# An antibody Fv against ycf53: review of the interface

A surface made mostly of loops, with greasy side chains mixed among charged ones, poses an awkward chemical problem. A binder has to cover the nonpolar parts without cutting the charges off from water, unless it supplies partners for them. The target here is such a surface on ycf53, an uncharacterized protein from Cyanidium caldarium. Nothing has been assayed, and all structures and effects on binding are a model's predictions.

Target sequence, which may be one domain of the protein: MNRIRFISLILNLDSCDSNIQEYSRLAYVHDLNKLMDENFVSLLLIILKLAKNSKRLQPTYHNVYLFNLLKSYALSEIDGYVLGHFSRGFVNTLMHYKNAQYETLESLLSANNFFEANKFTQQILLELAGEQSKQRNWMYFTDVHSINHQSVSDLNHLWELYSQGNFGFSIQKRIWISVNKNWKKFWKKIGWINSNSKWLKYPGEFMWAVNAPPGHLPLFNQLRGVYVLEFIFDYYL

Starting heavy and light variable domains: VH: QVQLVQSGAEVKKPGASVKVSCETSGYTFTSYGISWVRQAPGHGLEWMGWISAYNGDTNYAQKLQGRVTMTTDTSTSTAYMELRSLRSDDTAVYYCARDEWFGSGYFDYWGQGTLVTVSS VL: DIQMTQSPSSVSASVGDRVTITCRASQGISSWLAWFQHKPGKAPKLLIYAASSLQSGVPSRFSGSGSGTDFTLTISSLQPEDFATYYCQQANSYPLTFGQGTRLEIK

Modelled complex:
């Protein structure tokens, strides 16, 4: 990989690789450490700022990963100034999410803190479902009807982008459909029950890393029934 | 320069255990995972399981559950695979392979292989 | 478990030939598929990842295509060093699984 290809990937301009935009672009980024120096990092950050101002930049698996990588190399005053334009978070800034809690969620996801990101996601969903769900600390099945459609979509988008497409309700829905909506097969496939059909114990038996089974995160408490998750799959995604 | 160097060939009797080592160099060990793959004579490749060098999490192939243990030693950048209760059909070349940092399931660098022969 | 079925099981070909090997998954795996080259006495070598991405250092005569359940590895002009066994491998879900292999032999 050379520097021109890197710029094309970060700007999402490489249309000849459309079939590999998911994980394949991330594999190219794996070798980029030797391309990074202080001047190139500053150049890439300036390019990202300009592309943001033109409103043509959309978040992708590649540019989300690349932005996090660039942050680890940023050392200059110019870098600090440009990074300040993304202080709400890269995806939040580009997508203009309205819910301020999504800034916190993005910060947790960008730091690979999936455990805290999962806990915070559960709290966001309870708050979106209304005051009764928030006070009870769980969602009654009729409360799900109060959740804003765009809020679920935005929440899911953050999970997808920061997990290289491995996590999110949309990934869970895809898997659920693939097993003909069979909940027991679904739980096993996303890794929430073990080979003996027993629920994994929270938090220590769950995997808090991107290499967990597809659809493993975010978690949802199934002990109170599947209606809420099924409603999210059927009507919000 | 990324290298995975495995321990030497072993001959075991049925019922014994074997522990194969995979010493890594040329990259940040704790930023990657290690998969173990074997090939029995005349057969294709079979994935055995995976371990994260980041946090020690494992995922084992179901047919090997209860017989396999994978571990790491971060101080020596070495991964280990132990297979217990050996049977003759465990005769194979055993490979360690590096997975990418995000757990993609793509094995970009492989060890040279370790022949394990199980015979009475 | 996702079964990976390769076709054909062996191919006889001459240097300069175009060779195509196919791989079918028992269920959808999106683009999460790799191709490996394996020579006797050597470790497997990654050729293609994510269905169509060429691994660094692999000659451009190798290419991959497909998504969902049907995948293809193509060698556009066969070279003497390409005679080997080729495996596809899905990276969609655990357990990770390989095809049974396709042996490419000199005609």
């Amino acid at each position: 990989m050379n520097r021109i290809r890197f710029i094309s990937l970060i700007l999402n301009l490489d249309s000849c690789d459309s079939n590999i935009q998911e994980y394949s672009r991330l594999a190219y980024v794996h070798d980029l450490n030797k391309l990074m120096d202080e001047n190139f990092v500053s150049l890439l950050l300036i390019i990202l700022k300009l592309a943001k101002n033109s409103k043509r930049l959309q978040p992708t698996y590649h540019n989300v990963y690349l932005f996090n990588l660039l942050k680890s190399y940023a050392l200059s005053e110019i870098d600090g100034y440009v990074l300040g334009h993304f202080s709400r978070g890269f995806v939040n800034t580009l997508m203009h999410y309205k819910n301020a809690q999504y800034e916190t969620l993005e910060s947790l996801l960008s730091a690979n803190n999936f455990f805290e990101a999962n806990k915070f996601t559960q709290q966001i969903l309870l708050e979106l479902a209304g005051e009764q769900s928030k006070q009870r600390n769980w969602m009654y099945f009729t409360d799900v009807h109060s959740i804003n459609h765009q809020s679920v979509s935005d929440l899911n988008h953050l999970w997808e982008l920061y997990s290289q497409g491995n996590f999110g309700f949309s990934i869970q829905k895809r898997i659920w459909i693939s097993v003909n909506k069979n909940w027991k097969k679904f739980w096993k496939k996303i890794g929430w029950i073990n080979s003996n059909s027993k629920w994994l114990k929270y938090p220590g038996e769950f995997m808090w890393a991107v290499n967990a089974p597809p659809g493993h995160l975010p978690l949802f408490n199934q002990l109170r029934g599947v209606y809420v998750l099924e409603f999210i799959f059927d009507y919000y995604l | 320069q990324v290298q995975l160097v495995q321990s030497g060939a072993e001959v075991k009797k049925p019922g014994a255990s074997v522990k194969v080592s995979c010493e890594t160099s040329g990259y940040t060990f704790t930023s990657y995972g290690i998969s173990w793959v074997r090939q029995a004579p005349g057969h294709g490749l079979e994935w055995m399981g995976w371990i994260s060098a980041y946090n020690g999490d494992t995922n084992y192939a179901q047919k090997l559950q209860g017989r396999v243990t994978m571990t790491t030693d971060t101080s020596t950048s070495t991964a280990y695979m132990e297979l217990r209760s050996l049977r003759s059909d465990d005769t194979a070349v055993y490979y360690c392979a590096r997975d990418e940092w995000f757990g993609s399931g793509y094995f970009d660098y492989w060890g040279q292989g370790t022949l394990v022969t199980v015979s009475s | 478990d996702i079964q990976m079925t390769q076709s054909p099981s062996s191919v006889s070909a001459s240097v300069g030939d175009r060779v195509t090997i196919t791989c079918r998954a028992s269920q959808g795996i999106s683009s999460w598929l790799a191709w490996f080259q394996h020579k006797p006495g050597k470790a497997p070598k990654l050729l293609i990842y994510a269905a169509s991405s060429l691994q660094s250092g692999v000659p451009s005569r190798f290419s991959g295509s497909g998504s969902g359940t049907d995948f293809t590895l193509t060698i556009s002009s066969l070279q003497p060093e390409d005679f080997a066994t080729y495996y596809c491998q899905q990276a969609n879900s655990y357990p990770l699984t390989f095809g049974q292999g396709t042996r490419l032999e000199i005609k």

Numbering runs sequentially along each chain and follows no antibody scheme. Binder residues are labelled heavy or light, and each mutant is compared with the template, the best design up to that point.

## CDR-H3 and its neighbours

The first mutant has aspartate in place of heavy Ser104 and tyrosine in place of heavy Gly105, both in CDR-H3. The starting design has no reliable placement on the target, so the old residues have no assignable contacts. This variant is thought to leave the Fv just as poorly able to bind. Its own placement is also uncertain, and the template stays.

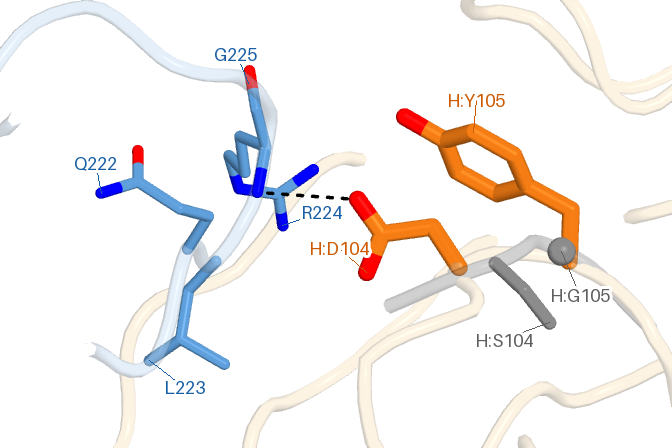
Heavy Asp104 and Tyr105 in place of serine and glycine, near target Gln222 to Gly225, with the old binder laid onto the new pose, old side chains gray, new ones orange and target residues blue. Dashes in these pictures mark polar contacts in a single prediction; the discussion ignores those that don't recur across predictions.

The next has serine in place of heavy Trp50 (CDR-H2), tyrosine in place of heavy Trp101 (CDR-H3), and threonine and methionine in place of light Ala50 and Ser53 (CDR-L2). Its complex is predicted to hold together as weakly as the template's. No dependable pose emerges, and the substitutions are dropped.

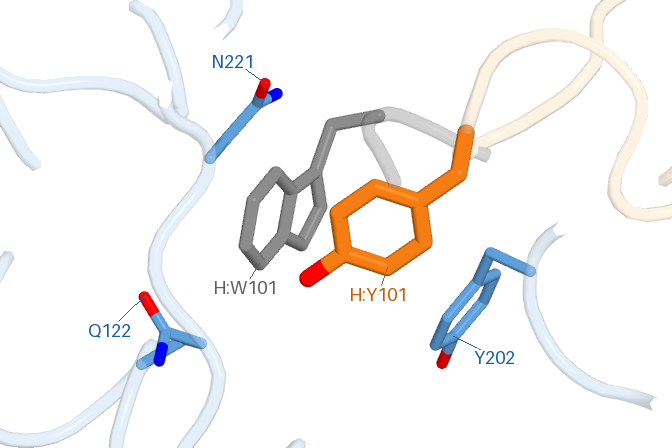
Tyrosine in place of heavy Trp101, overlaid on the new pose near target Gln122, Tyr202 and Asn221.

Another combines glutamine in place of heavy Ser52 (CDR-H2), histidine and isoleucine in place of heavy Glu100 and Gly103 (CDR-H3), and isoleucine in place of light Tyr49 (framework). Predicted binding is flat against the template. The Fv still cannot be placed with confidence, so the starting design remains.

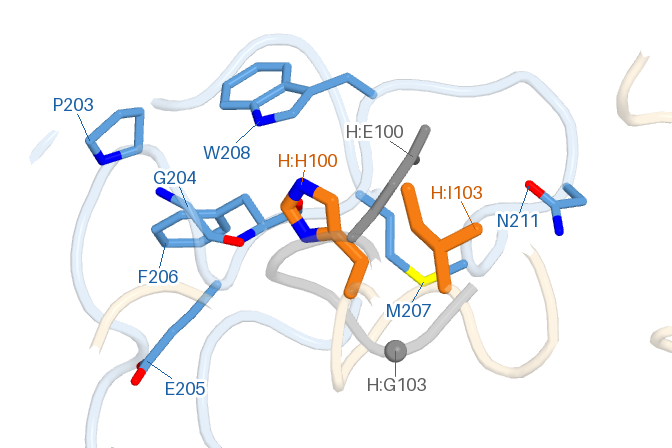
Histidine and isoleucine in place of heavy Glu100 and Gly103, overlaid on the new pose near target Pro203 to Trp208.

Within CDR-H3, the following mutant puts glutamate in place of heavy Ser104, aspartate in place of Gly105, alanine in place of Tyr106 and isoleucine in place of Tyr109. It is expected to leave the Fv far better able to bind, and it becomes the template.

There is now a defined pose, in which heavy Glu104 lies against the target's helical Phe115 and Lys119 and forms a salt bridge with the lysine. Glutamate plausibly suits this spot because it offers both a short nonpolar stem and a negative tip. The other new residues make no lasting target contact but may reshape the loop, so the gain belongs to the set.

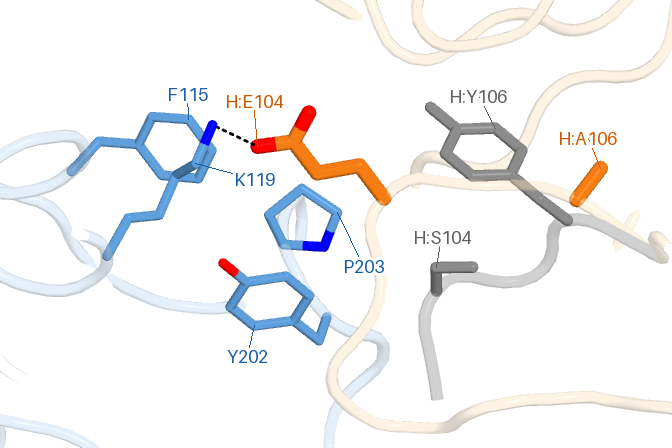
Glutamate and alanine in place of heavy Ser104 and Tyr106, overlaid on the new pose near target Phe115, Lys119, Tyr202 and Pro203.

Next come glutamate in place of heavy Ser31 (CDR-H1) and tyrosine in place of heavy Phe102 (CDR-H3). The serine rests on target Trp138 and has a backbone hydrogen bond to Arg224, while the phenylalanine sits among target Gln122, Tyr202, Leu219 and Asn221. The modelled complex is probably less tight than that of the template, which is kept.

Heavy Glu31 retains the serine's contacts and adds a hydrogen bond to target Trp138. Heavy Tyr102 now touches target Phe220 and hydrogen-bonds to its backbone, but leaves Gln122 and Tyr202. Accommodating the hydroxyl may pull the ring from a better seat, although neither substitution is tested alone.

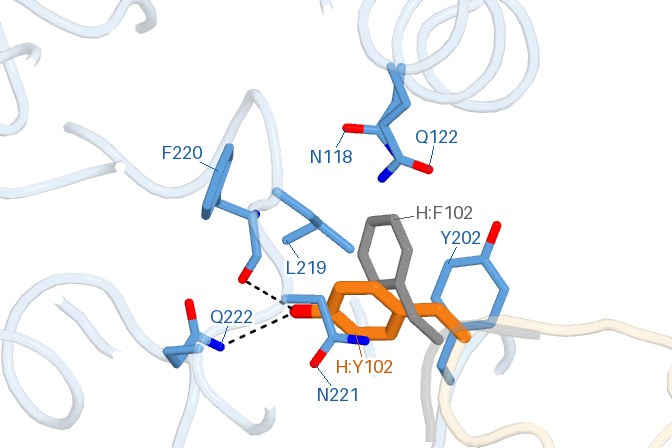
Tyrosine in place of heavy Phe102, among target Gln122, Tyr202, Leu219, Phe220 and Asn221.

## CDR-L3 and the heavy-chain loop flanks

This mutant has histidine in place of heavy Ser35 (CDR-H1), with aspartate and arginine in place of light Ala91 and Ser93 (CDR-L3). Heavy Ser35 has no regular target partner, light Ala91 makes a backbone hydrogen bond to target Lys201, and light Ser93 lies against target Glu205. Predicted binding is sharply down, and the template stays.

The pose becomes unreliable, leaving no contacts to interpret. One possibility is that histidine is too bulky for a position that usually faces into the Fv.

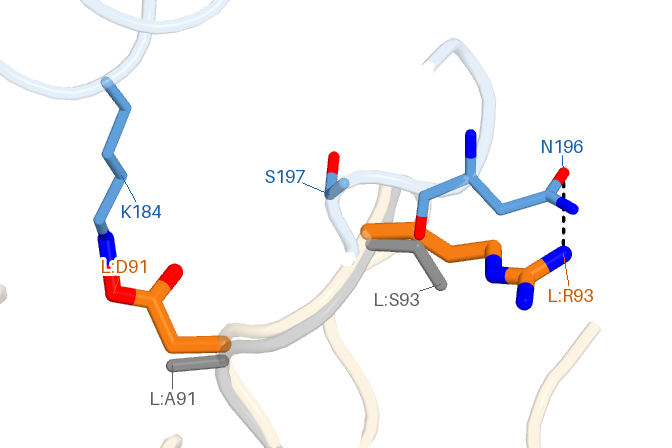
Aspartate and arginine in place of light Ala91 and Ser93, overlaid on the new pose near target Lys184, Asn196 and Ser197.

The same light-chain pair, Asp91 and Arg93, then appears with alanine in place of heavy Gly33, a CDR-H1 residue without persistent target contact. This variant is thought to bind about as well as the template and is not adopted.

Light Asp91 forms a salt bridge with target Lys201, and light Arg93 rests on Glu205. Heavy Ala33 finds no partner, and heavy Asp57 loses its packing against target Trp199. Since the light-chain pair is tolerated here, heavy His35 is the likelier cause of the preceding loss.

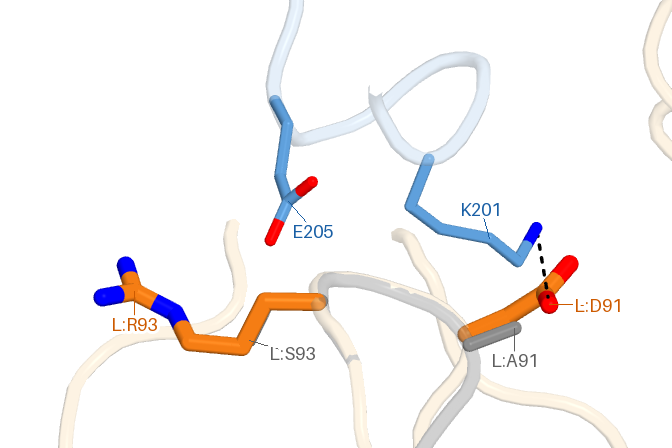
Aspartate and arginine in place of light Ala91 and Ser93, beside target Lys201 and Glu205.

In CDR-H3, tyrosines go in place of heavy Asp105, Ala106 and Ile109, none of which steadily touches the target. The complex is predicted to be less tight, so the template is unchanged.

The tyrosines do not engage the target either, and contacts do not explain the loss. Because heavy Glu104 is still present, these flanking positions appear to matter as a group, perhaps through loop shape.

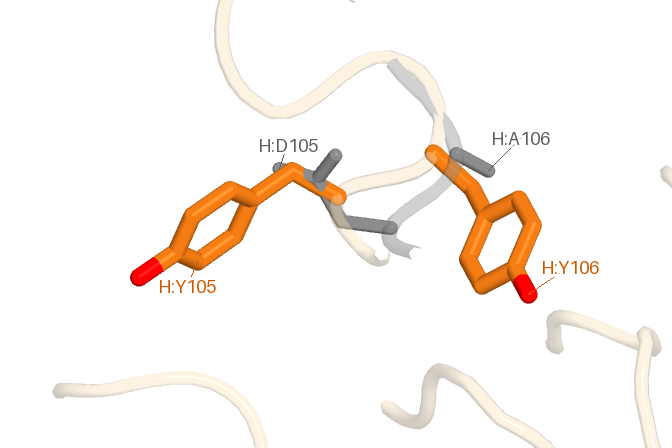
Tyrosines in place of heavy Asp105 and Ala106, overlaid on the new pose with no target residue near enough to draw.

## CDR-H2 and the light-chain contacts

One mutant places isoleucine at heavy Asp57 (CDR-H2), tyrosine at light Trp32 (CDR-L1) and serine at light Asn92 (CDR-L3). The aspartate touches and hydrogen-bonds to target Trp199, the tryptophan spans target Phe115 and Pro203, and the asparagine lies on target Gly204. Computed binding is far down against the template, which stands.

Heavy Ile57 reaches target Trp187 and Trp199 but gives up the hydrogen bond. Light Tyr32 keeps only Pro203, and light Ser92 merely grazes the target. The rest of CDR-H2 rearranges its contacts: heavy Trp50 gains target Trp199 and heavy Ser52 gains Leu223, while heavy Tyr54 loses Leu223 and heavy Thr58 its backbone bond to Lys198. Lost hydrogen bonds and smaller light-chain side chains could both contribute.

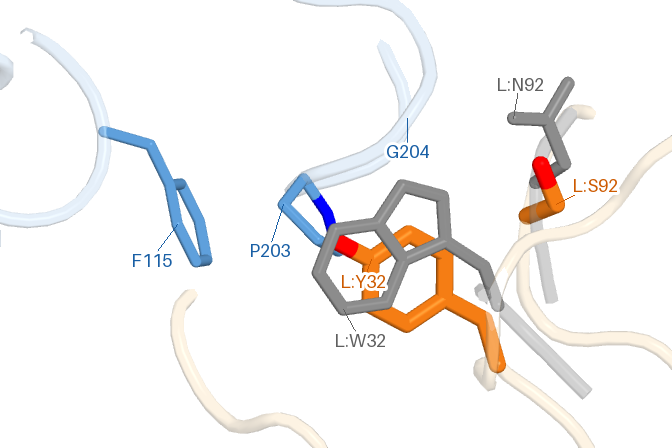
Tyrosine and serine in place of light Trp32 and Asn92, near target Phe115, Pro203 and Gly204.

Phenylalanine in place of heavy Asn55 (CDR-H2) next joins an earlier trio: alanine in place of heavy Gly33, and aspartate and arginine in place of light Ala91 and Ser93. The asparagine only brushes target Leu223, and the other old residues sit as before. This variant is expected to leave the Fv better able to bind, and all four substitutions enter the template.

Heavy Phe55 settles against target Trp187 and Leu223, and heavy Trp50 gains Trp199. Light Asp91 and Arg93 keep their predecessors' contacts, while heavy Ala33 has none of note. The trio alone is about neutral, so the comparison points to Phe55, whose ring probably covers a hydrophobic patch that asparagine leaves open.

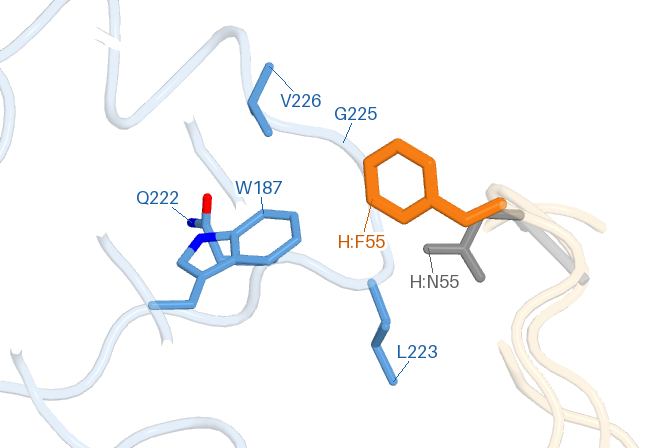
Phenylalanine in place of heavy Asn55, near target Trp187, Leu223 and Val226.

## Around target Lys201

Tyrosine in place of light Asp91 comes with aspartate in place of heavy Ala106. The old aspartate has a backbone hydrogen bond to target Lys201, and the alanine has no stable contact. The modelled complex is about as tight as that of the template, which is retained.

Light Tyr91 rests on target Pro203, and salt bridges form from heavy Asp106 to target Lys201 and from light Arg93 to target Glu205. However, heavy Phe55 loses target Leu223 and heavy Phe102 loses Gln122, so gains and losses may cancel.

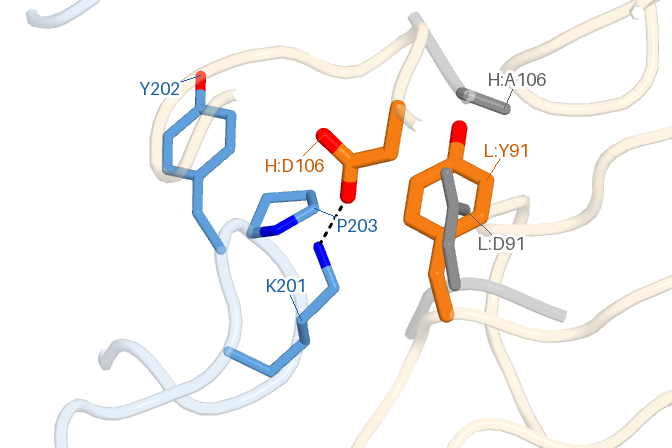
Tyrosine in place of light Asp91 and aspartate in place of heavy Ala106, beside target Lys201, Tyr202 and Pro203.

Tyrosine in place of light Asp91 is then paired with serine in place of light Ala50, which has no consistent target contact. Predicted binding is down, and neither is kept.

Light Tyr91 only skims target Lys201 and Tyr202, and light Ser50 finds no partner. Heavy Ser52 and Glu104 gain packing on target Leu223 and Phe115, respectively. Against that, heavy Glu100 loses its salt bridge to target Arg224, heavy Thr58 its bond to Lys198, and heavy Phe102 its contact with Gln122. These distant losses may account for the decline.

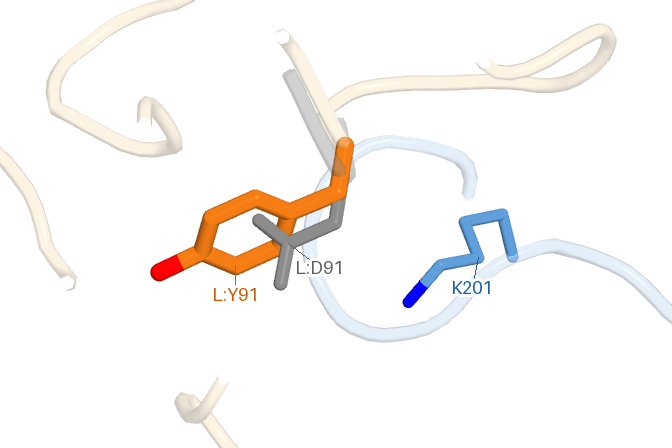
Tyrosine in place of light Asp91, beside target Lys201.

The same tyrosine also accompanies serine in place of heavy Gly103, a CDR-H3 residue in faint contact with target Tyr202. This variant is thought to be about as able to bind, and the template stays.

Both new residues touch the target only lightly, around Lys201 and Tyr202. The packing gains of heavy Ser52 and Glu104 recur, as does the light Arg93 salt bridge, while heavy Trp50 loses target Trp199. Light position 91 seems to tolerate a ring without evident benefit.

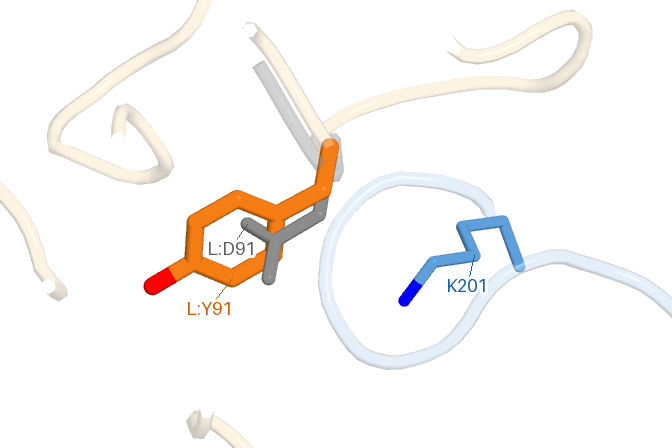
Tyrosine in place of light Asp91 in the heavy Ser103 mutant, beside target Lys201.

## The CDR-H3 tip and CDR-L2

Leucine in place of heavy Phe102 comes with lysine in place of light Ala50. The phenylalanine contacts target Gln122, Tyr202, Leu219 and Asn221, while the alanine has no steady partner. The complex is predicted to be tighter than the template's, and both substitutions are adopted.

Heavy Leu102 exchanges target Gln122 for Phe206 and keeps the rest. Heavy Trp101 gains target Trp192, heavy Ser52 gains Leu223, and light Asn92 makes a backbone-to-backbone hydrogen bond with target Gly204. Light Lys50 sits near target Lys119, where like charges should repel. A better fit of the smaller leucine is therefore the more plausible explanation, but no mutant separates the two.

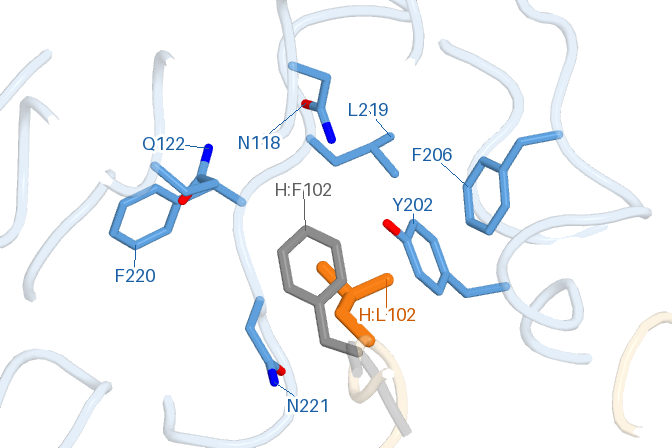
Leucine in place of heavy Phe102, among target Gln122, Tyr202, Phe206, Leu219 and Asn221.

## The whole interface

This template is the best design overall, with a confidently modelled interface and far better predicted binding than the start. It carries heavy Ala33, Phe55, Leu102, Glu104, Asp105, Ala106 and Ile109, with light Lys50, Asp91 and Arg93.

Final sequences: VH: QVQLVQSGAEVKKPGASVKVSCETSGYTFTSYAISWVRQAPGHGLEWMGWISAYFGDTNYAQKLQGRVTMTTDTSTSTAYMELRSLRSDDTAVYYCARDEWLGEDAFDIWGQGTLVTVSS VL: DIQMTQSPSSVSASVGDRVTITCRASQGISSWLAWFQHKPGKAPKLLIYKASSLQSGVPSRFSGSGSGTDFTLTISSLQPEDFATYYCQQDNRYPLTFGQGTRLEIK

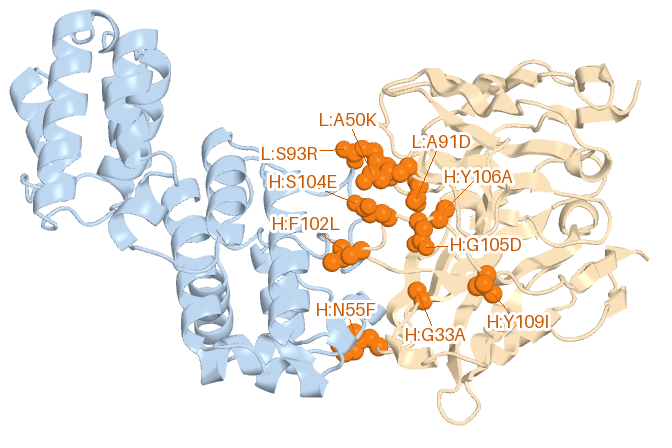
The final complex, with the target pale blue, the binder pale orange and side chains that differ from the start as orange spheres.

The predictions favor a nonpolar centre. Heavy Trp101 lies against target Trp192, Trp199, Phe206 and Leu223, and a leucine-sized residue at heavy 102 meets Tyr202, Phe206 and Leu219. Aromatic rings at heavy 50, 54 and 55 surround target Leu223, while light Trp32 covers Phe115 and Pro203.

Around that centre, the favored design sets acids against the target's bases: heavy Glu104 with Lys119, heavy Glu100 with Arg224 and, more replaceably, light Asp91 with Lys201. It also keeps hydrogen bonds from heavy Asp57 to target Trp199 and from light Asn92 to target Gly204.

The predictions disfavor histidine at heavy 35, tyrosines together at heavy 105, 106 and 109, the joint replacement of heavy Asp57, light Trp32 and light Asn92, and possibly tyrosine at heavy 102. Each warning rests on combined substitutions. Extra salt bridges bring no predicted gain in the mutants that also give up packing, so the hydrophobic contacts are the first thing to preserve.